# Sequence variation in a 92-residue minibinder against dehydrogenase/reductase (SDR family) member 9

The target was dehydrogenase/reductase (SDR family) member 9 from Percomorphaceae, possibly a single domain of it.

Target sequence: LHVFHVALLNIMNNAGVGTPSGPCDWLNVEDYKSMLAVNLNGVIDVTLSVLQLIKKAKGRVVNVASVFGRISPFGGPYCVSKYGVEAFNDSLRLNVAPFGVKVLCIEPGFFKTSMSDTAVLKSNMKKLWDRLPQETKDDYGPAFLDIMLEQMDERSRQFTDGDLMKVVSCMEHAISALHPRYRYSPGWDAKFFWLPLSYMPSCLVDRFFLRYTPHPKVSVL

Starting minibinder, the first parent sequence: SLPRVEEKIFRQLVLGLASEFADVGSASTMLEALIDGRLVSITFERRRDPDSGRPIITVLIGSPDSDEIEELVFDADDDIDAMVDRVLEALA

Computed backbone of the complex, before any changes:
Amino acid sequence: LHVFHVALLNIMNNAGVGTPSGPCDWLNVEDYKSMLAVNLNGVIDVTLSVLQLIKKAKGRVVNVASVFGRISPFGGPYCVSKYGVEAFNDSLRLNVAPFGVKVLCIEPGFFKTSMSDTAVLKSNMKKLWDRLPQETKDDYGPAFLDIMLEQMDERSRQFTDGDLMKVVSCMEHAISALHPRYRYSPGWDAKFFWLPLSYMPSCLVDRFFLRYTPHPKVSVL
Amino acid sequence: SLPRVEEKIFRQLVLGLASEFADVGSASTMLEALIDGRLVSITFERRRDPDSGRPIITVLIGSPDSDEIEELVFDADDDIDAMVDRVLEALA
Repeated sequence: LHVFHVALLNIMNNAGVGTPSGPCDWLNVEDYKSMLAVNLNGVIDVTLSVLQLIKKAKGRVVNVASVFGRISPFGGPYCVSKYGVEAFNDSLRLNVAPFGVKVLCIEPGFFKTSMSDTAVLKSNMKKLWDRLPQETKDDYGPAFLDIMLEQMDERSRQFTDGDLMKVVSCMEHAISALHPRYRYSPGWDAKFFWLPLSYMPSCLVDRFFLRYTPHPKVSVL
Repeated sequence: SLPRVEEKIFRQLVLGLASEFADVGSASTMLEALIDGRLVSITFERRRDPDSGRPIITVLIGSPDSDEIEELVFDADDDIDAMVDRVLEALA
């Protein structure tokens, strides 16, 4: 029997699947369950399973959410899962602060990876469209899909930040700094676009997003 | 003073992490721990094998003060107890 003397100082959870994502009426409850199982339930389960060790060491929990845990301009379970991570993180932070445990959240904006993230997202959007009942396809019209796919390319080109070290630096600071921040929001879009909008009244935010998103064929707007 | 943890408790921790990964995409958890006085970073990641496309679990073991990183690769269907044994052996 080998005996280890272990002090679990830190845990960082970076769970992230981004598909399926699309208009809410293009998805079913199983799509939500699958996404939540990874992005939310898995994070909660891992964190709780080690929490006593973290408490004993007075260590840290760092959870990677997203700006889409603070504002939900696109439908589907991704935003739901990241809002859940934010809520879990906030509650946990308050609950374990008396034990000397720090709980920190990293909420990145859009960052460019070496993976074909836009191509994967577009492929999944097409798959969602293909499985829709004809009534729903008629409500939206094929032009809606075409415009959505085009906007996904444009948004990736305009918003995706190539400097991943901004996120890595936040992760390092959260784990190592004497006085870490409760939240880190790397990315110009996070700091100057998404988060400011997340603090505005919903009526203004909705008016803004409805102006810049495609509308279904049968829209009353 | 830091608390001591017996192998069986650490085995349960590693087992819990290995069992929590879903097949839908990638997920990772990084642990930073003092193990027998050594600062160690252990990263569990569920991803797909670039050659076969099959779901795999990778475990990266390193130290902040070393360039040396040990990588363990497991099939997602592998025996969890064997996986834990290999991880514990690498940490010894």

The structures, contacts and binding effects described here were all computed; none was measured.

## 1. Pro3Arg

The first variant carried one mutation, Pro3Arg, and ranked level with the starting design, which therefore remained the parent sequence. Pro3 sits in the loop before the binder's first helix, where it lay against target Lys56. Arg3 made no lasting contact with the target. Nearby, binder Gln12 gained a contact with target Ser49, while binder Leu13 lost its contact with target Val50. Arginine and Lys56 are both positively charged, so mutual repulsion may explain why the new side chain found no partner there. The lost contact evidently carried little weight in the prediction.

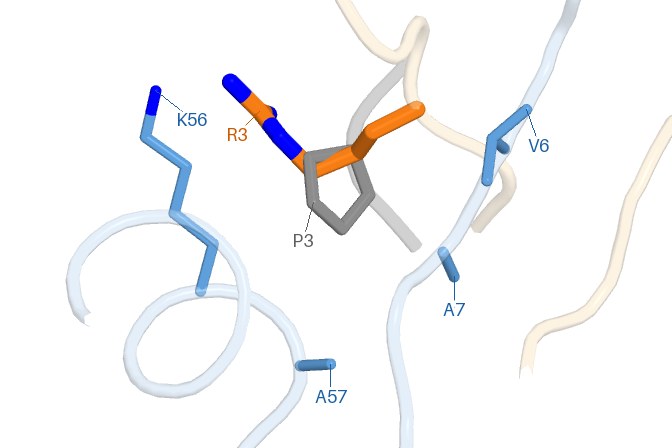
Close-up of Pro3Arg, with the old side chain in gray, the new one in orange and target residues Val6, Ala7, Lys56 and Ala57 in blue. Dashes in these pictures mark polar contacts in a single prediction; the text counts only contacts that most of the models share.

## 2. Arg4Asp, Glu20Ile and Ala33Gly

This variant combined Arg4Asp in the N-terminal loop, Glu20Ile in the first helix and Ala33Gly in the first strand. Its predicted binding was indistinguishable from that of the starting design, which stayed the parent sequence. Arg4 had contacted target His5, and Asp4 held no steady contact. Glu20 had touched target Val46 but sat close to target Asp45, which has the same negative charge. Ile20 contacted both residues without that charge. At position 33, the contact of alanine with target Leu8 thinned to slight touches on target Ala7, Leu8 and Leu9. A gain at position 20 may have been cancelled by losses at the other two, but the combination could not show this.

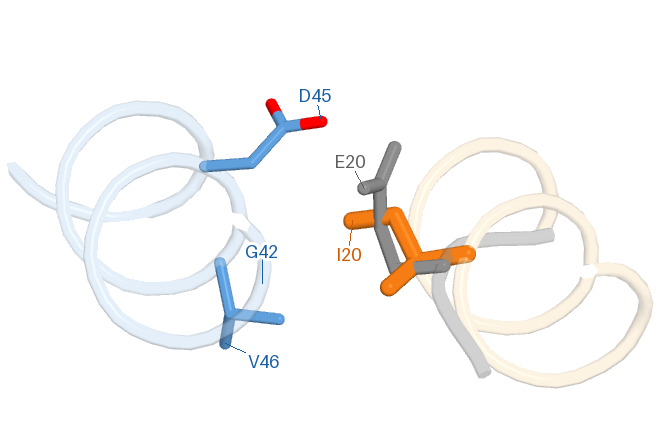
Close-up of Glu20Ile, with target residues Gly42, Asp45 and Val46 drawn.

## 3. Leu2Tyr, Pro3Ile and Leu34Ile

Three mutations were made together: Leu2Tyr and Pro3Ile in the N-terminal loop, and Leu34Ile in the first strand. The modelled interaction was neither stronger nor weaker to any meaningful degree, and the starting design was kept. Leu2 had rested on target Ala7, whereas Tyr2 reached target His5 instead. Ile3 kept the contact with target Lys56 and added a backbone hydrogen bond with target Val6. Ile34 preserved both the backbone hydrogen bond with target Ala7 and the contact with target Leu9. Isoleucine and leucine are similar in size and equally nonpolar, which probably made the exchange at position 34 a mild one.

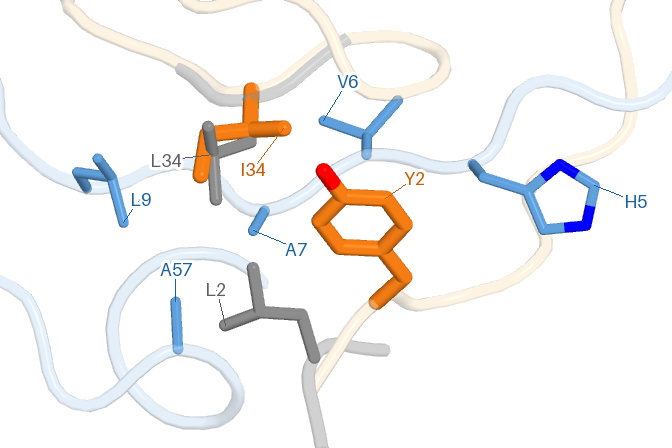
Close-up of Leu34Ile and Leu2Tyr, with target residues His5, Val6, Ala7, Leu9 and Ala57 drawn.

## 4. Glu20Ile

Here Glu20Ile was tested alone. The variant ranked better than the starting design and became the new parent sequence, so Ile20 was carried forward. The isoleucine lay against target Asp45 and Val46, where the glutamate had placed a negative charge near that of Asp45. Binder Pro3, Leu17 and Thr29 also gained contacts, with target Ala57, Val50 and Val46 respectively. In exchange, Ser26 lost a backbone hydrogen bond with target Gly16, and Ala27 lost its contact with target Ala15. Relief of the like-charge repulsion is the likeliest reason for the predicted gain. Since the same mutation had brought no net benefit alongside Arg4Asp and Ala33Gly, that pair appears to have carried a cost.

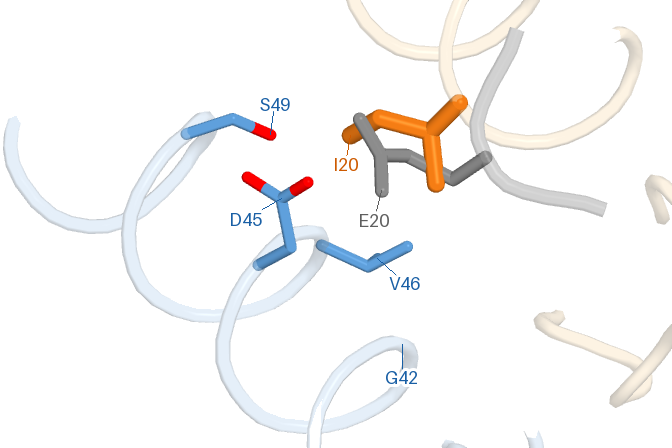
Close-up of Glu20Ile, with target residues Gly42, Asp45, Val46 and Ser49 drawn.

## 5. Leu2Phe, Leu13Gln and Leu31Tyr

The next variant joined Leu2Phe in the N-terminal loop, Leu13Gln in the first helix and Leu31Tyr in the first strand. It was predicted to weaken binding severely, and the parent sequence was retained. Phe2 still met target Ala7, and Tyr31 touched target Ile11 and Val46 as well as Leu8. Gln13, however, held none of the contacts that Leu13 had made with target Val50 and Leu53. Binder Pro3 also lost target Lys56 and Ala57, and Leu17 lost target Val46. A polar glutamine facing two nonpolar residues is a plausible contributor, though the three mutations were not separated.

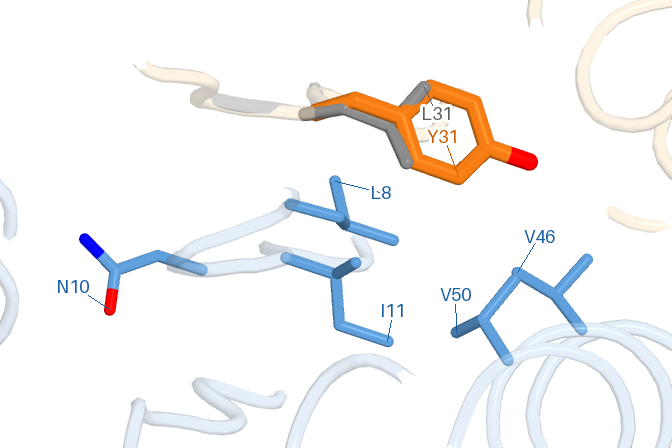
Close-up of Leu31Tyr, with target residues Leu8, Asn10, Ile11, Val46 and Val50 drawn.

## 6. Val5Ile, Glu32Gln and Leu88Met

Val5Ile in the N-terminal loop, Glu32Gln in the first strand and Leu88Met in the second helix were introduced together. This variant ranked better, and all three mutations passed into the parent sequence. Ile5 kept the contacts of valine with target Val6 and Leu53 and gained a backbone hydrogen bond with Val6. Gln32 retained its hydrogen bonding to target Asn10 but lost a backbone hydrogen bond with target Leu9. Met88 lay against target Phe4, which Leu88 had not reached, and binder Ile9 gained target Leu53. Added nonpolar contact may account for the improvement; the share of each mutation is unknown.

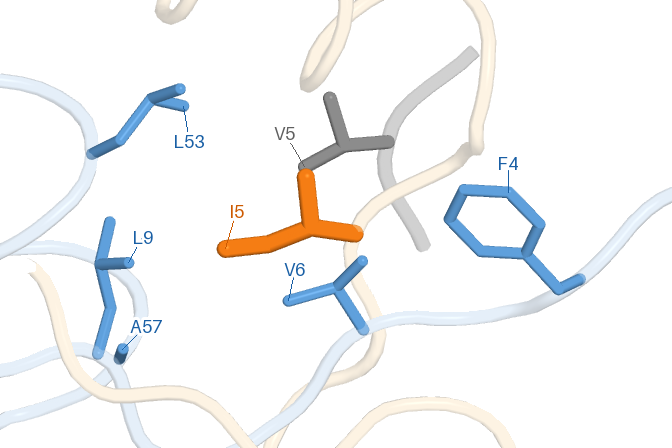
Close-up of Val5Ile, with target residues Phe4, Val6, Leu9, Leu53 and Ala57 drawn.

## 7. Phe10Gln

Phe10Gln, a single mutation in the first helix, made the modelled interaction far weaker, so Phe10 was kept in the parent sequence. The phenylalanine had rested on target Val6, and the glutamine made no steady contact with the target. Two neighbouring interactions also disappeared: the backbone hydrogen bond between binder Ile5 and target Val6, and the contact between binder Glu7 and target Phe4. Because nothing else was changed, the predicted loss belongs to this substitution. The probable cause is the replacement of a large, nonpolar aromatic ring by a polar side chain at a nonpolar site.

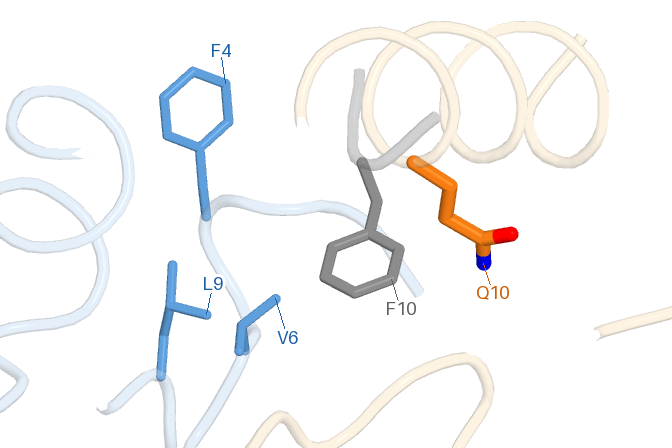
Close-up of Phe10Gln, with target residues Phe4, Val6 and Leu9 drawn.

## 8. Leu17Tyr

Leu17Tyr, also a lone mutation in the first helix, ranked far worse than the parent sequence, which was left unaltered. Leu17 had contacted target Val46 and Val50. Tyr17 met neither, and the whole binder shifted on the target. In the new pose, binder Leu13 reached target Val46, while Ser26 and Ala27 regained target Gly16 and Ala15. Against this, binder Leu2 lost target Ala7, Ile5 lost its backbone hydrogen bond with target Val6, and Glu7 lost target Phe4. The larger tyrosine was probably difficult to accommodate in the original pose.

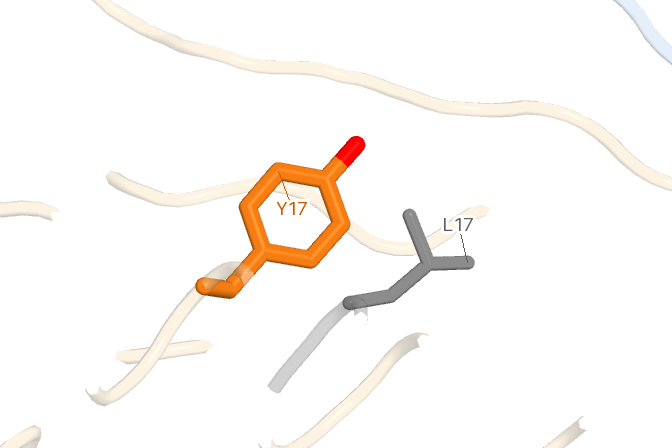
Close-up of Leu17Tyr, with the old binder laid onto the new pose and no target residue close enough to be drawn.

## 9. Ile9Asp and Leu13Ala

Two mutations in the first helix, Ile9Asp and Leu13Ala, were combined. The variant was predicted to strengthen binding, and both changes entered the parent sequence. On direct contacts alone this was surprising. Ile9 had lain against target Leu53, whereas Asp9 only grazed Leu53 and Lys56; Ala13 likewise kept just a light touch on target Val50 and Leu53. Binder Leu17 lost its firm contacts with target Val46 and Val50. Elsewhere, Ile5 gained target Leu9, and Phe10 gained target Phe4 and Leu9. The negative charge of Asp9 near the positive Lys56 may have helped, but the separate effects remain unresolved.

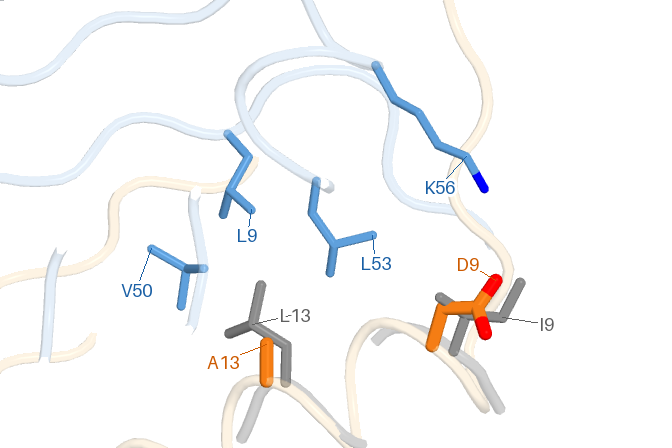
Close-up of Leu13Ala and Ile9Asp, with target residues Leu9, Val50, Leu53 and Lys56 drawn.

## 10. Ile5Val, Asp9Gly and Ile20Val

This variant paired a return to valine at position 5 with Asp9Gly and Ile20Val in the first helix. It ranked worse, and the parent sequence stood. Val5 kept target Leu53 and the backbone hydrogen bond with target Val6, but lost its side-chain contacts with Val6 and Leu9. Gly9 no longer touched target Lys56, while Val20 still met target Asp45 and Val46. Binder Phe10 lost target Phe4 and Leu9, and the side chain of Glu7 lost its hydrogen bond to the backbone of Phe4. New contacts at binder Leu17, Leu31 and Gln32 did not compensate. Removal of the negative charge near Lys56 may have contributed.

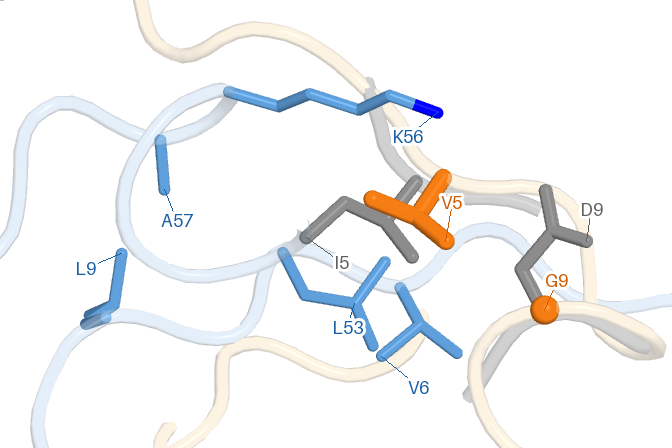
Close-up of Ile5Val and Asp9Gly, with target residues Val6, Leu9, Leu53, Lys56 and Ala57 drawn.

## 11. Leu17Val, Ala27Leu and Ala33Arg

Leu17Val in the first helix, Ala27Leu in the following loop and Ala33Arg in the first strand were tested as a group. Predicted binding was much weaker, and none of the three was adopted. Val17 made the same light contacts as leucine with target Val46, Ser49 and Val50. Leu27 exchanged target Gly16 for Gly42 while keeping Ala15, and Arg33 still brushed target Val6, Leu8 and Leu9. The clearer losses lay elsewhere: Ile5 left target Leu9, and Glu7 lost both its hydrogen bonds with target Phe4. A charged arginine beside three nonpolar residues could be unfavourable, but the contacts do not identify the mutation responsible.

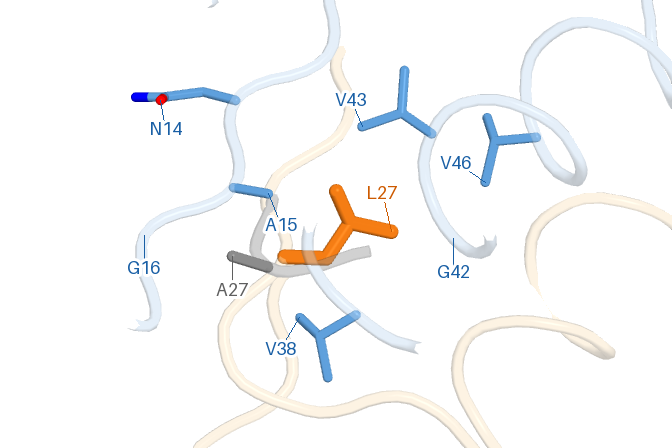
Close-up of Ala27Leu, with target residues Asn14, Ala15, Gly16, Val38, Gly42, Val43 and Val46 drawn.

## 12. Met30Ala and Leu91Val

Met30Ala in the first strand was combined with Leu91Val in the second helix. The variant performed on a par with the parent sequence, which was not replaced. Ala30 lost the side-chain contact with target Met12 but preserved the backbone hydrogen bond with it. Val91 lightly touched target Phe4, where Leu91 had made no steady contact. Binder Ile5, Glu7 and Phe10 each lost an interaction, with target Leu9, Phe4 and Phe4 respectively. The surviving backbone hydrogen bond, which does not need a large side chain, may explain why the shortening at position 30 was tolerated.

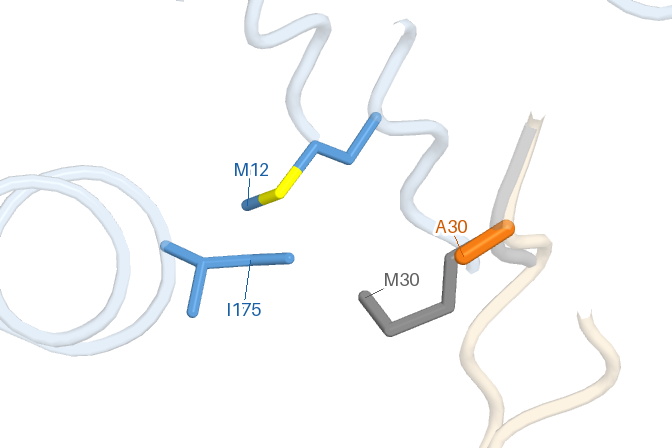
Close-up of Met30Ala, with target residues Met12 and Ile175 drawn.

## 13. Pro3Ala and Ile20Asp

Pro3Ala in the N-terminal loop accompanied Ile20Asp in the first helix. No clear change in binding was predicted, and the parent sequence kept Pro3 and Ile20. Ala3 remained against target Lys56. Asp20 restored a negative charge close to target Asp45, yet its side chain formed hydrogen bonds to target Ser49 and to the backbone of target Val46. These bonds may have offset the repulsion, which would distinguish Asp20 from the original Glu20, for which no such bonds were seen.

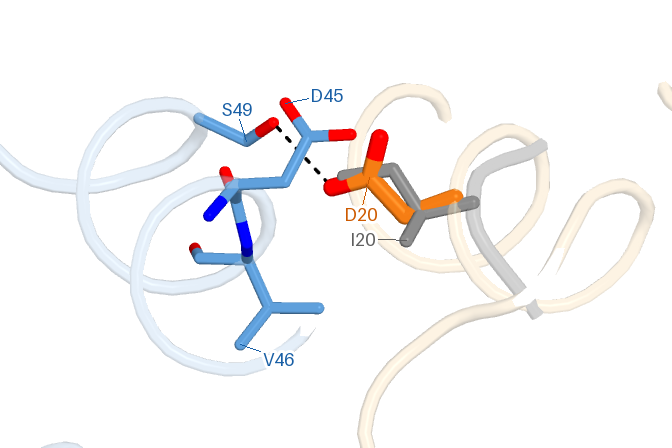
Close-up of Ile20Asp, with target residues Asp45, Val46 and Ser49 drawn.

## 14. Leu34Phe

The single mutation Leu34Phe, in the first strand, had no appreciable effect on the ranking, and leucine was retained. Phe34 touched target Ala7 as well as Leu8, but kept only one of the two backbone hydrogen bonds, that with Ala7. Binder Ile5, Glu7 and Phe10 again lost interactions with target Leu9, Phe4 and Phe4. The site presumably accepted the ring because phenylalanine, like leucine, is nonpolar.

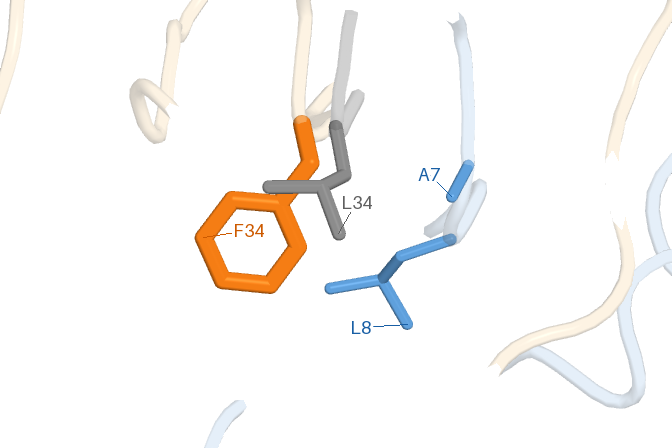
Close-up of Leu34Phe, with target residues Ala7 and Leu8 drawn.

## 15. Ile5Val, Leu17Trp and Met88Arg

Ile5Val, Leu17Trp and Met88Arg changed the N-terminal loop, the first helix and the second helix at once. The variant ranked far worse, leaving the parent sequence in place. Val5 lost target Leu9, while Arg88 still lay against target Phe4. Trp17 actually gained contacts with target Ile11, Val46 and Val50, together with side-chain hydrogen bonds to Ser49 and the backbone of Val46. The contacts therefore do not explain the size of the predicted loss. The bulk of tryptophan may have carried a cost, as tyrosine seemed to at the same position, but the other two mutations cannot be excluded.

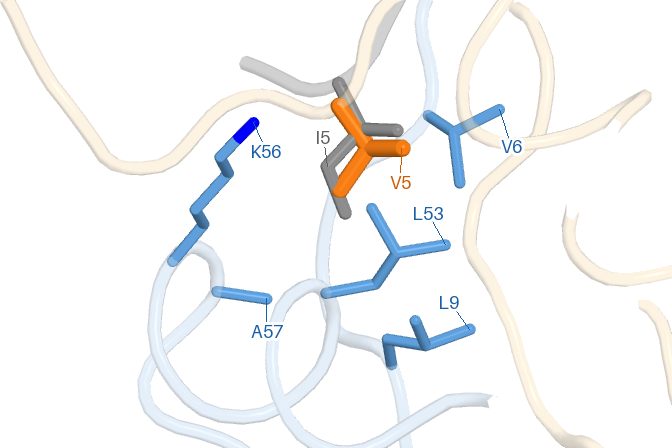
Close-up of Ile5Val, with target residues Val6, Leu9, Leu53, Lys56 and Ala57 drawn.

## 16. Glu6Phe and Leu34Ile

Glu6Phe in the N-terminal loop was joined with Leu34Ile in the first strand. The result was a near tie, so the parent sequence was unchanged. Glu6 had only skimmed target Phe4 and His5, whereas Phe6 settled against target Val3 and His5. Ile34 reproduced every contact of leucine, including the backbone hydrogen bonds with target Ala7 and Leu8. Binder Glu7 lost its side-chain hydrogen bond to the backbone of Phe4, which may have balanced the extra contact made by Phe6.

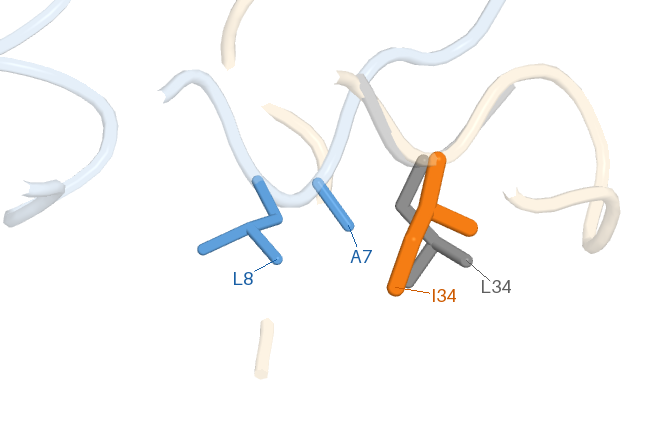
Close-up of Leu34Ile, with target residues Ala7 and Leu8 drawn.

## The final design

The best design overall was the parent sequence established by Ile9Asp and Leu13Ala. It differed from the start by Val5Ile, Ile9Asp, Leu13Ala, Glu20Ile, Glu32Gln and Leu88Met, and was predicted to bind far more strongly.

Final sequence: SLPRIEEKDFRQAVLGLASIFADVGSASTMLQALIDGRLVSITFERRRDPDSGRPIITVLIGSPDSDEIEELVFDADDDIDAMVDRVMEALA

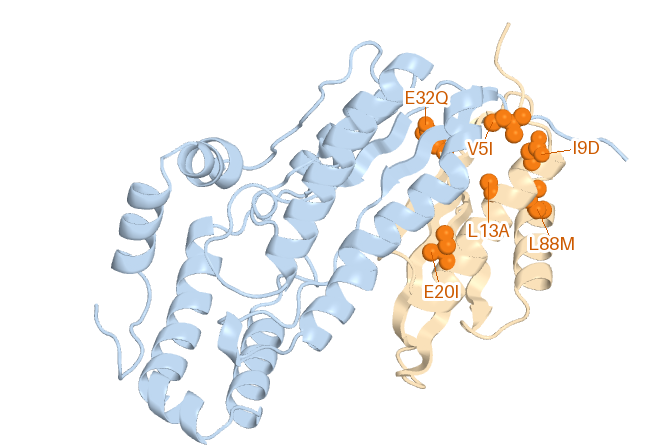
The whole final complex, with the target in pale blue, the binder in pale orange and the side chains that differ from the start as orange spheres.

## What this target wants from a binder

The predictions favored a binder that joins a hydrogen-bonded strand to a largely nonpolar helix face. Binder residues 28 to 36 ran along target residues His5 to Asn14, with backbone hydrogen bonds from Ser28, Met30, Gln32, Leu34 and Asp36. Side chains on this strand seemed fairly exchangeable where those bonds persisted: phenylalanine at position 34 was neutral alone, and isoleucine there and alanine at position 30 were neutral in combination.

The helix was less forgiving. Position 10 called for a large nonpolar side chain, phenylalanine, against target Phe4, Val6 and Leu9; glutamine alone was predicted to be very costly. Leucine was the best residue tried at position 17. Tyrosine failed there by itself, and valine and tryptophan appeared only in combinations that ranked far worse.

Near target Asp45, isoleucine at position 20 was favored over glutamate, the clearest single gain. Aspartate, tested with Pro3Ala, ranked level with isoleucine, so a negative charge there may be acceptable when it finds hydrogen bonds. Near target Lys56, aspartate at position 9 looked favorable and arginine at position 3 brought no benefit, although the effect of Asp9 was never isolated.

Isoleucine at position 5 and methionine at position 88 belonged to a combination that improved the ranking, and variants reversing or replacing them ranked lower, always alongside other mutations. The predictions thus advise keeping nonpolar side chains opposite target Phe4, Val6 and Leu9, avoiding glutamate beside Asp45, and avoiding polar replacement of Phe10 or aromatic enlargement of Leu17.